The starting design was an 82-residue helical minibinder against a pentatricopeptide repeat-containing protein from Bdelloidea.

Target sequence: MGMQAIALFHQIPRELLGEATYVCALNACSHSGLVGEARLIFKNIEMKTMRIYSTMIDCLSRASAFDQAQELIDEYERNHSPESTMYMALLSGARNAKNVYLSQNIYDRMKKLFPERKDPLVSAAVLLANVYASSVQRNPIENPD

Starting binder: MKEKIKKALVATILLFIYVSADELIPTLKKVSEKYEKAKKVFDFIVKNYGDDEKIAENIAKVFDDFTEEDLKETYKLLLENI

Predicted complex (target, then binder):
């Protein structure tokens, strides 16, 4: 199904494509493991919105391509304020990879970048706690409840 | 142009089913409320979006009665609610 949908996407005339179709196509690539195809679609999008960047960053993060995901964050930030959703996608990928060091690093960066954004920081703290809980590592203070 | 819009609409629906089935029903309901002509088609999709191997062909057939303007309006509303 995913490859059939991607093939149909490539047949759609350019004037009928929009943000929603690009986001769906990138997510279809992500779920099918077609990261290379996702990069090609992303490269050819003329008007990359915040949602399109976030979707591609999530795709790369799910594939553990964290350096590439960070490069897209940096590209976006040349002309835009940082977006917590992009760092959440990166953190979610690091947590899925069970990478404690990377997860902690991303969380620390989010605290610095978004100090007044309570909802994203709470969500990030939960993801970080999940990584520590899944390790053999013991931390009696971290888990009061 | 009619066939091109219909293919785009089918492809977008398939992509949406693939990546966000949990959001499919609420989204199609919103579009049906804004455009009643699409309701029968979306009711069909909601009932059949599972593992039907011919789902793309069957969806395309349901749109056969739509004019080009019906397809344009349906596609516009779908994109606005995804």
């Amino acid at each position: 199904m995913g490859m059939q949908a991607i093939a149909l996407f490539h047949q759609i005339p350019r004037e009928l494509l929009g943000e929603a179709t690009y986001v769906c196509a990138l997510n279809a690539c992500s779920h099918s493991g077609l990261v290379g195809e996702a990069r090609l679609i992303f490269k050819n999008i003329e008007m990359k919105t915040m949602r399109i960047y976030s979707t591609m960053i999530d795709c790369l993060s799910r594939a553990s391509a964290f350096d590439q995901a960070q490069e897209l964050i940096d590209e976006y930030e040349r002309n835009h304020s940082p977006e917590s959703t992009m760092y959440m996608a990166l953190l979610s990928g690091a947590r899925n990879a069970k990478n404690v060091y990377l997860s902690q690093n991303i969380y620390d960066r989010m605290k610095k970048l978004f100090p007044e954004r309570k909802d994203p920081l709470v969500s990030a703290a939960v993801l970080l706690a999940n990584v520590y809980a899944s390790s053999v590592q013991r931390n009696p203070i971290e888990n009061p409840d | 142009m009619k066939e091109k819009i219909k293919k785009a609409l089918v492809a977008t629906i398939l992509l949406f089913i693939y990546v966000s089935a949990d959001e499919l029903i609420p989204t199609l309901k919103k579009v049906s409320e804004k455009y009643e002509k699409a309701k029968k088609v979306f009711d069909f999709i909601v009932k059949n979006y599972g593992d039907d191997e011919k789902i793309a062909e069957n969806i395309a057939k349901v749109f056969d009665d739509f004019t080009e303007e019906d397809l344009k309006e349906t596609y516009k509303l779908l994109l606005e609610n995804i």

Binder helix 1 lay along a mostly nonpolar surface, from K4 against target P13 to Y18 and V19 against target A28 and H31. Alongside it, Y75 and L79 of helix 5 and the terminal I82 covered target L16, A20 and C24. All structures, and every verdict on whether binding rose, fell or held, came from computation rather than measurement. Each candidate was built on the reference, the best design up to that point, and compared with it.

## Candidate 1

Helix 1 received L to F at position 15 and V to L at position 19. L15 had nestled among target A5, F9, C24 and A25, and V19 against target N27, A28 and H31. The candidate scored below the reference. It had no reliable bound pose, so crowding by the larger side chains was only a possible explanation.

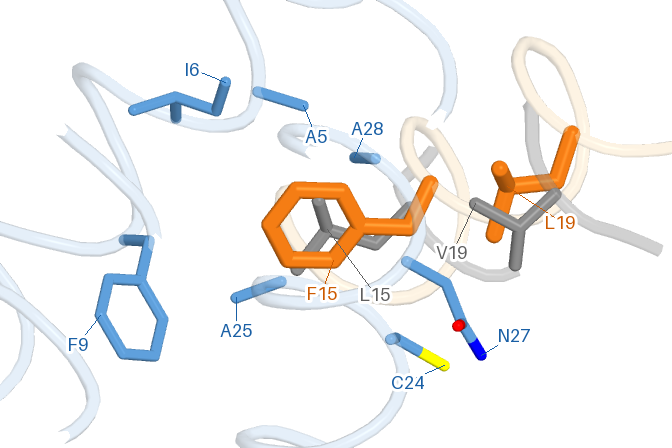
Binder L to F at 15 and V to L at 19 near target F9, C24 and A28, with old side chains gray, new ones orange and target residues blue. The close-ups each come from a single predicted structure, whose polar contacts are dashed; the text counts only contacts that most of the models share.

## Candidate 2

A to W at position 11 was paired with V to M at position 19, both in helix 1. A11 had touched target L8 and I12, and V19 the patch around target A28. The pair underperformed heavily in silico and could not be placed with confidence. Tryptophan may not have fitted in a methyl group's space, though either mutation could have been responsible.

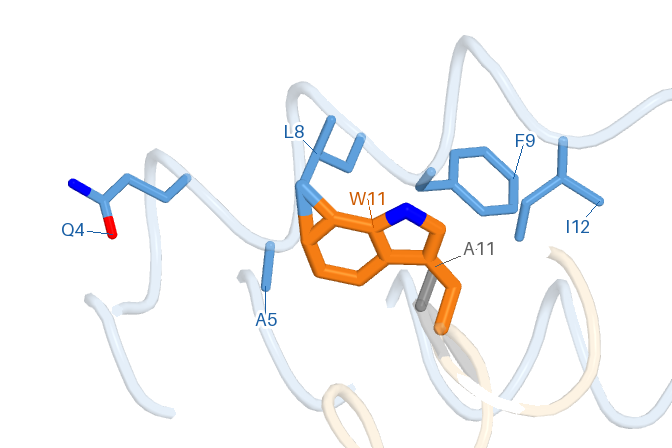
Binder A to W at 11 near target A5, L8 and I12.

## Candidate 3

The mutation was F to M at position 16, where the helix 1 phenylalanine had only grazed target C24. This candidate scored above the reference and replaced it. Methionine made the same marginal contact, leaving the gain unexplained.

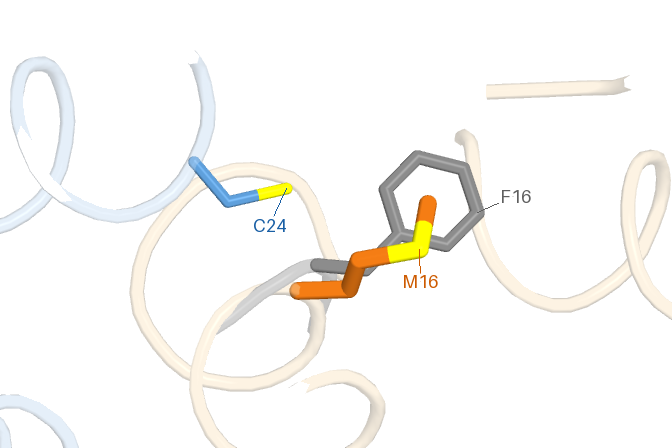
Binder F to M at 16 beside target C24.

## Candidate 4

Helix 5 received Y to F at position 75. The tyrosine had rested on target L16 and hydrogen-bonded to its backbone. The result fell far below the reference, with no dependable pose. Since phenylalanine lacks only the hydroxyl, that hydrogen bond was probably an important anchor.

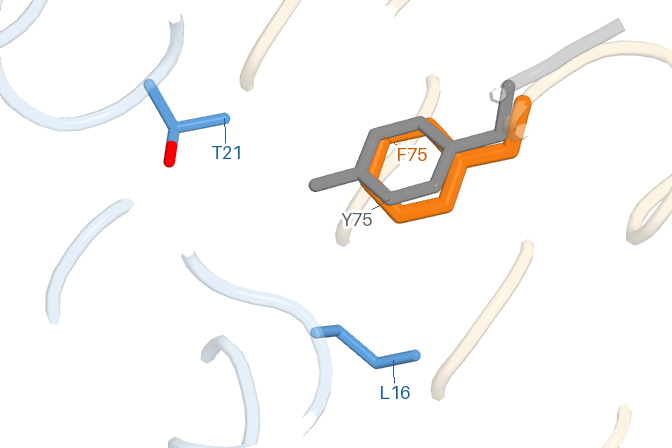
Binder Y to F at 75 near target L16 and T21.

## Candidate 5

Y to Q at position 18 accompanied Y to I at position 75. Y18 had covered target M1, G2, A28 and H31 and hydrogen-bonded to target S32, while Y75 had held target L16. The candidate underperformed by a wide margin in silico, and its placement was uncertain. Losing Y75 might have sufficed, so the cost at position 18 remained unknown.

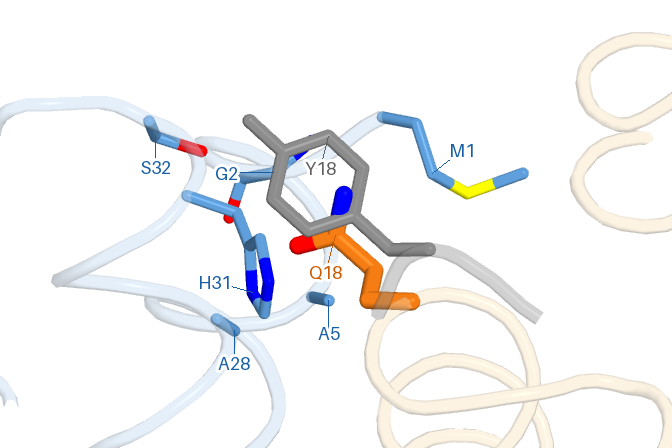
Binder Y to Q at 18 near target M1, H31 and S32.

## Candidate 6

L to A at position 79 shortened a helix 5 side chain that had leaned on target A20. It scored far below the reference. Alanine scarcely reached A20, although binder L14 picked up contact with target A5. A leucine's length was probably needed to meet so small a partner.

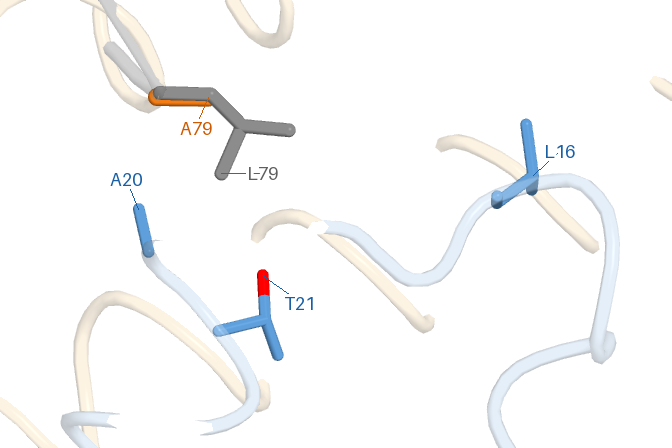
Binder L to A at 79 near target L16, A20 and T21.

## Candidate 7

Helix 1 took A to I at position 8 and T to S at position 12. In the reference, A8 sat against target I12, and T12 only brushed target I12 and T21. The combination scored far lower and yielded no trustworthy pose. Added bulk at 8, a lost methyl at 12, or both may have spoiled the fit.

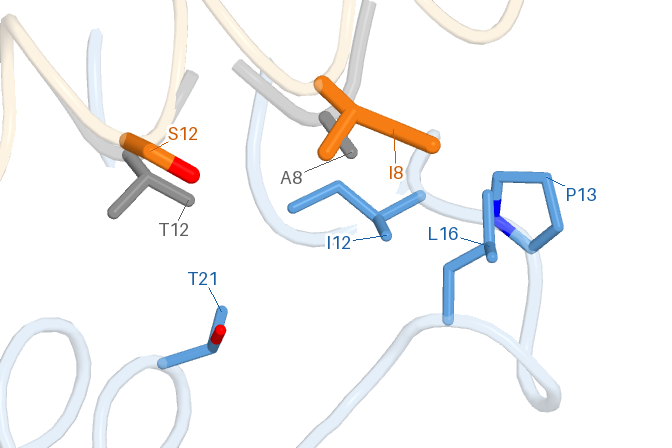
Binder A to I at 8 and T to S at 12 near target I12, L16 and T21.

## Candidate 8

T to A at position 12 altered the residue that skimmed target I12 and T21. It greatly underperformed the reference in silico, with no convincing bound arrangement. Such light contacts did not account for so large a drop.

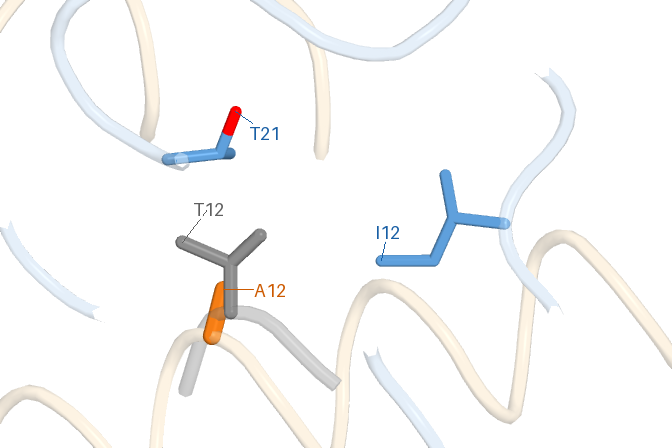
Binder T to A at 12 beside target I12 and T21.

## Candidate 9

K to Y at position 4 came with A to L at position 8. These helix 1 residues had met target P13 and I12, respectively. The candidate scored far below the reference, and its pose was unresolved. Position 8 may have had little spare room, but the tyrosine's effect could not be separated.

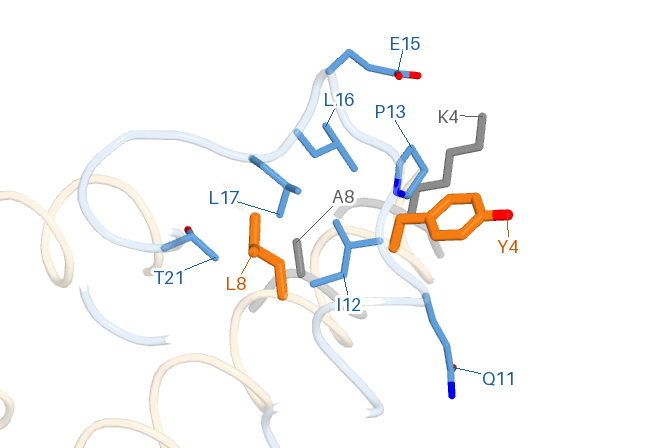
Binder A to L at 8 and K to Y at 4 near target I12, P13 and L16.

## Candidate 10

The mutations were A to Y at position 8, which faced target I12, and L to V at position 15, which faced target A5, F9, C24 and A25. Together they underperformed severely in silico. No reliable complex emerged; tyrosine may have crowded its site, or valine may have left a gap.

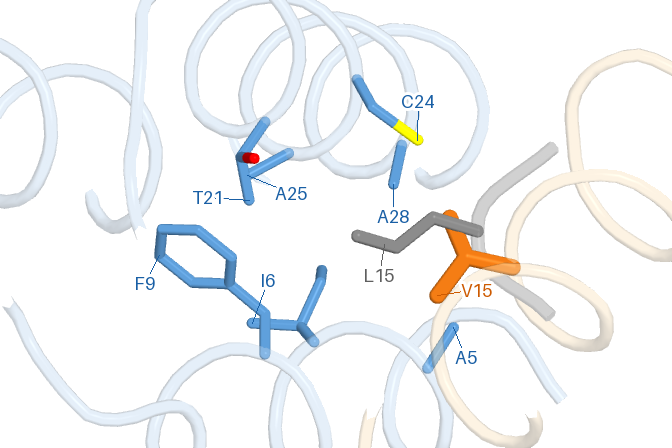
Binder L to V at 15 near target A5, F9, C24 and A25.

## Candidate 11

K to T at position 4 replaced the lysine lying on target P13. The candidate scored below the reference. Threonine kept that contact and also reached target L16, so the contacts offered no explanation. Its β-branched shape may have suited the helix less well.

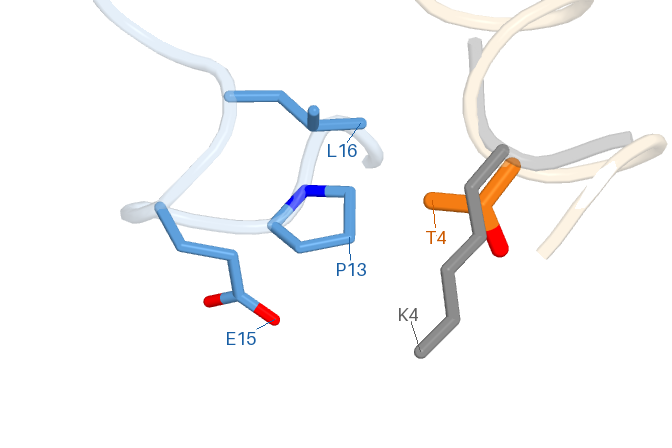
Binder K to T at 4 near target P13, E15 and L16.

## Candidate 12

Y to L at position 75 exchanged the ring that lay on target L16, and bonded to its backbone, for an aliphatic chain. This scored far below the reference and could not be positioned reliably. As with phenylalanine, nonpolar bulk alone seemed insufficient.

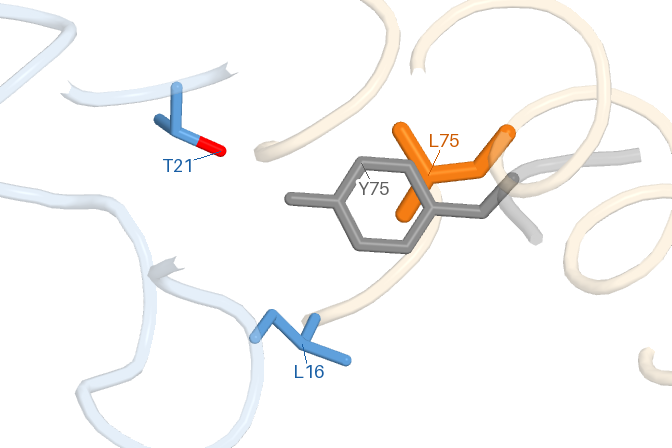
Binder Y to L at 75 near target L16 and T21.

## Candidate 13

K to S at position 4 was combined with L to M at position 15. K4 had touched target P13, and L15 target A5, F9, C24 and A25. The candidate far outperformed the reference in silico and took its place.

S4 stayed on target P13, while M15 kept leucine's partners and added target A28. Binder K7 gained packing and a hydrogen bond with target Q11, and binder Y18 settled against target S32. Flexible, unbranched methionine may have filled the hollow better, though neither mutation was tested alone.

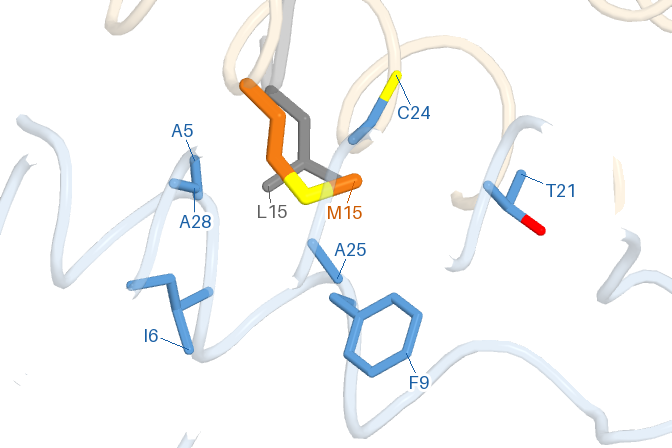
Binder L to M at 15 near target A5, F9, C24, A25 and A28.

## Candidate 14

Helix 1 received K to L at position 7 and I to L at position 17. K7 had lain against target Q11 and hydrogen-bonded to it, and I17 had touched target M1. Scoring above the reference, this pair was carried forward.

L7 lost the hydrogen bond but contacted both target L8 and Q11, and L17 remained on target M1. Binder Y18 gained a backbone hydrogen bond with target H31. Covering nonpolar target L8 may have helped, but the credit could not be divided.

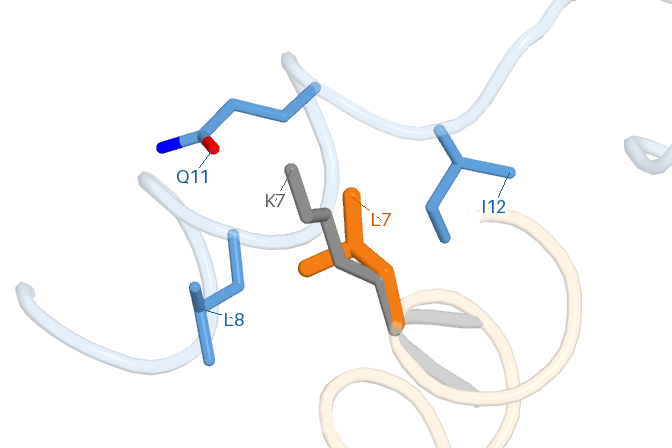
Binder K to L at 7 near target L8, Q11 and I12.

## Candidate 15

M to Y at position 16 changed a helix 1 residue that by now rested against target C24. It scored about level with the reference, which was retained. Tyrosine still met C24, while binder Y18 lost its backbone hydrogen bond with target H31 and its packing against target S32. Position 16 apparently could accommodate a ring.

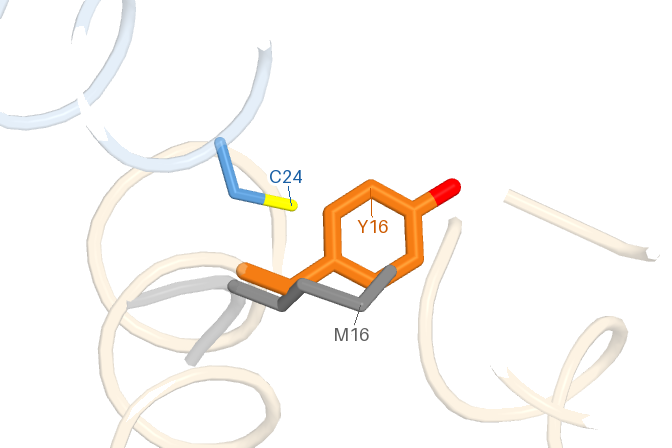
Binder M to Y at 16 beside target C24.

## Candidate 16

L to F at position 7 enlarged the side chain spanning target L8 and Q11. The candidate underperformed the reference in silico. Phenylalanine kept L8 but lost Q11, suggesting that a rigid ring followed this surface less closely.

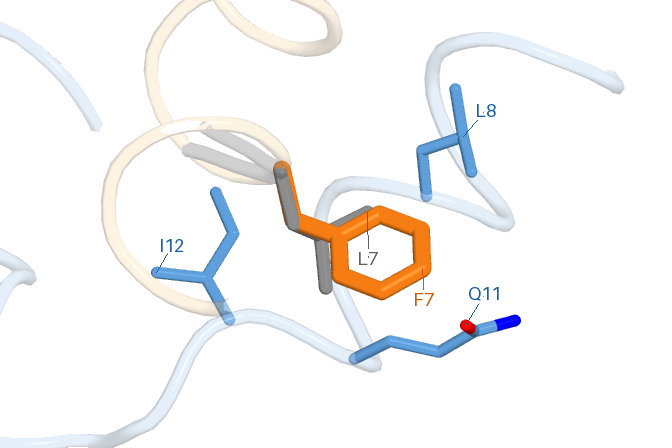
Binder L to F at 7 near target L8, Q11 and I12.

## The final design

Candidate 14 was the best overall and scored far above the start. It carried K to S at position 4, K to L at 7, L to M at 15, F to M at 16 and I to L at 17, and its interface was predicted with confidence.

Final binder: MKESIKLALVATILMMLYVSADELIPTLKKVSEKYEKAKKVFDFIVKNYGDDEKIAENIAKVFDDFTEEDLKETYKLLLENI

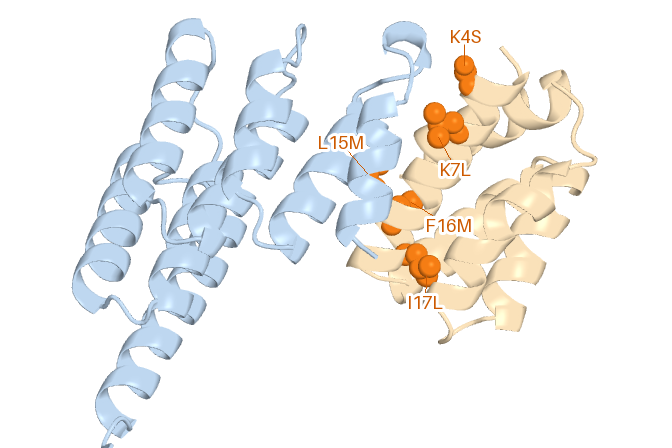
The final complex, with the target pale blue, the binder pale orange and side chains that differ from the start as orange spheres.

## What the target wants

The predictions favored a closely fitted, largely nonpolar helix 1 supported by helix 5. The clearest requirements were tyrosine at 75, bonding to the backbone of target L16, leucine at 79, reaching target A20, and threonine at 12, for unclear reasons. Single mutations argued against dropping the hydroxyl at 75, trimming 12 or 79 to alanine, and using threonine at 4 or phenylalanine at 7. At 16, methionine scored above phenylalanine and about level with tyrosine.

Evidence from paired mutations was less certain. The favored design placed methionine at 15 in the hollow around target F9 and A25, a small serine at 4 by target P13, and leucines at 7 and 17 against target L8 and M1. It kept tyrosine at 18 against target H31 and S32, alanines at 8 and 11, and valine at 19. Every candidate that enlarged 8, 11 or 19 scored lower, so the predictions favored avoiding extra bulk there.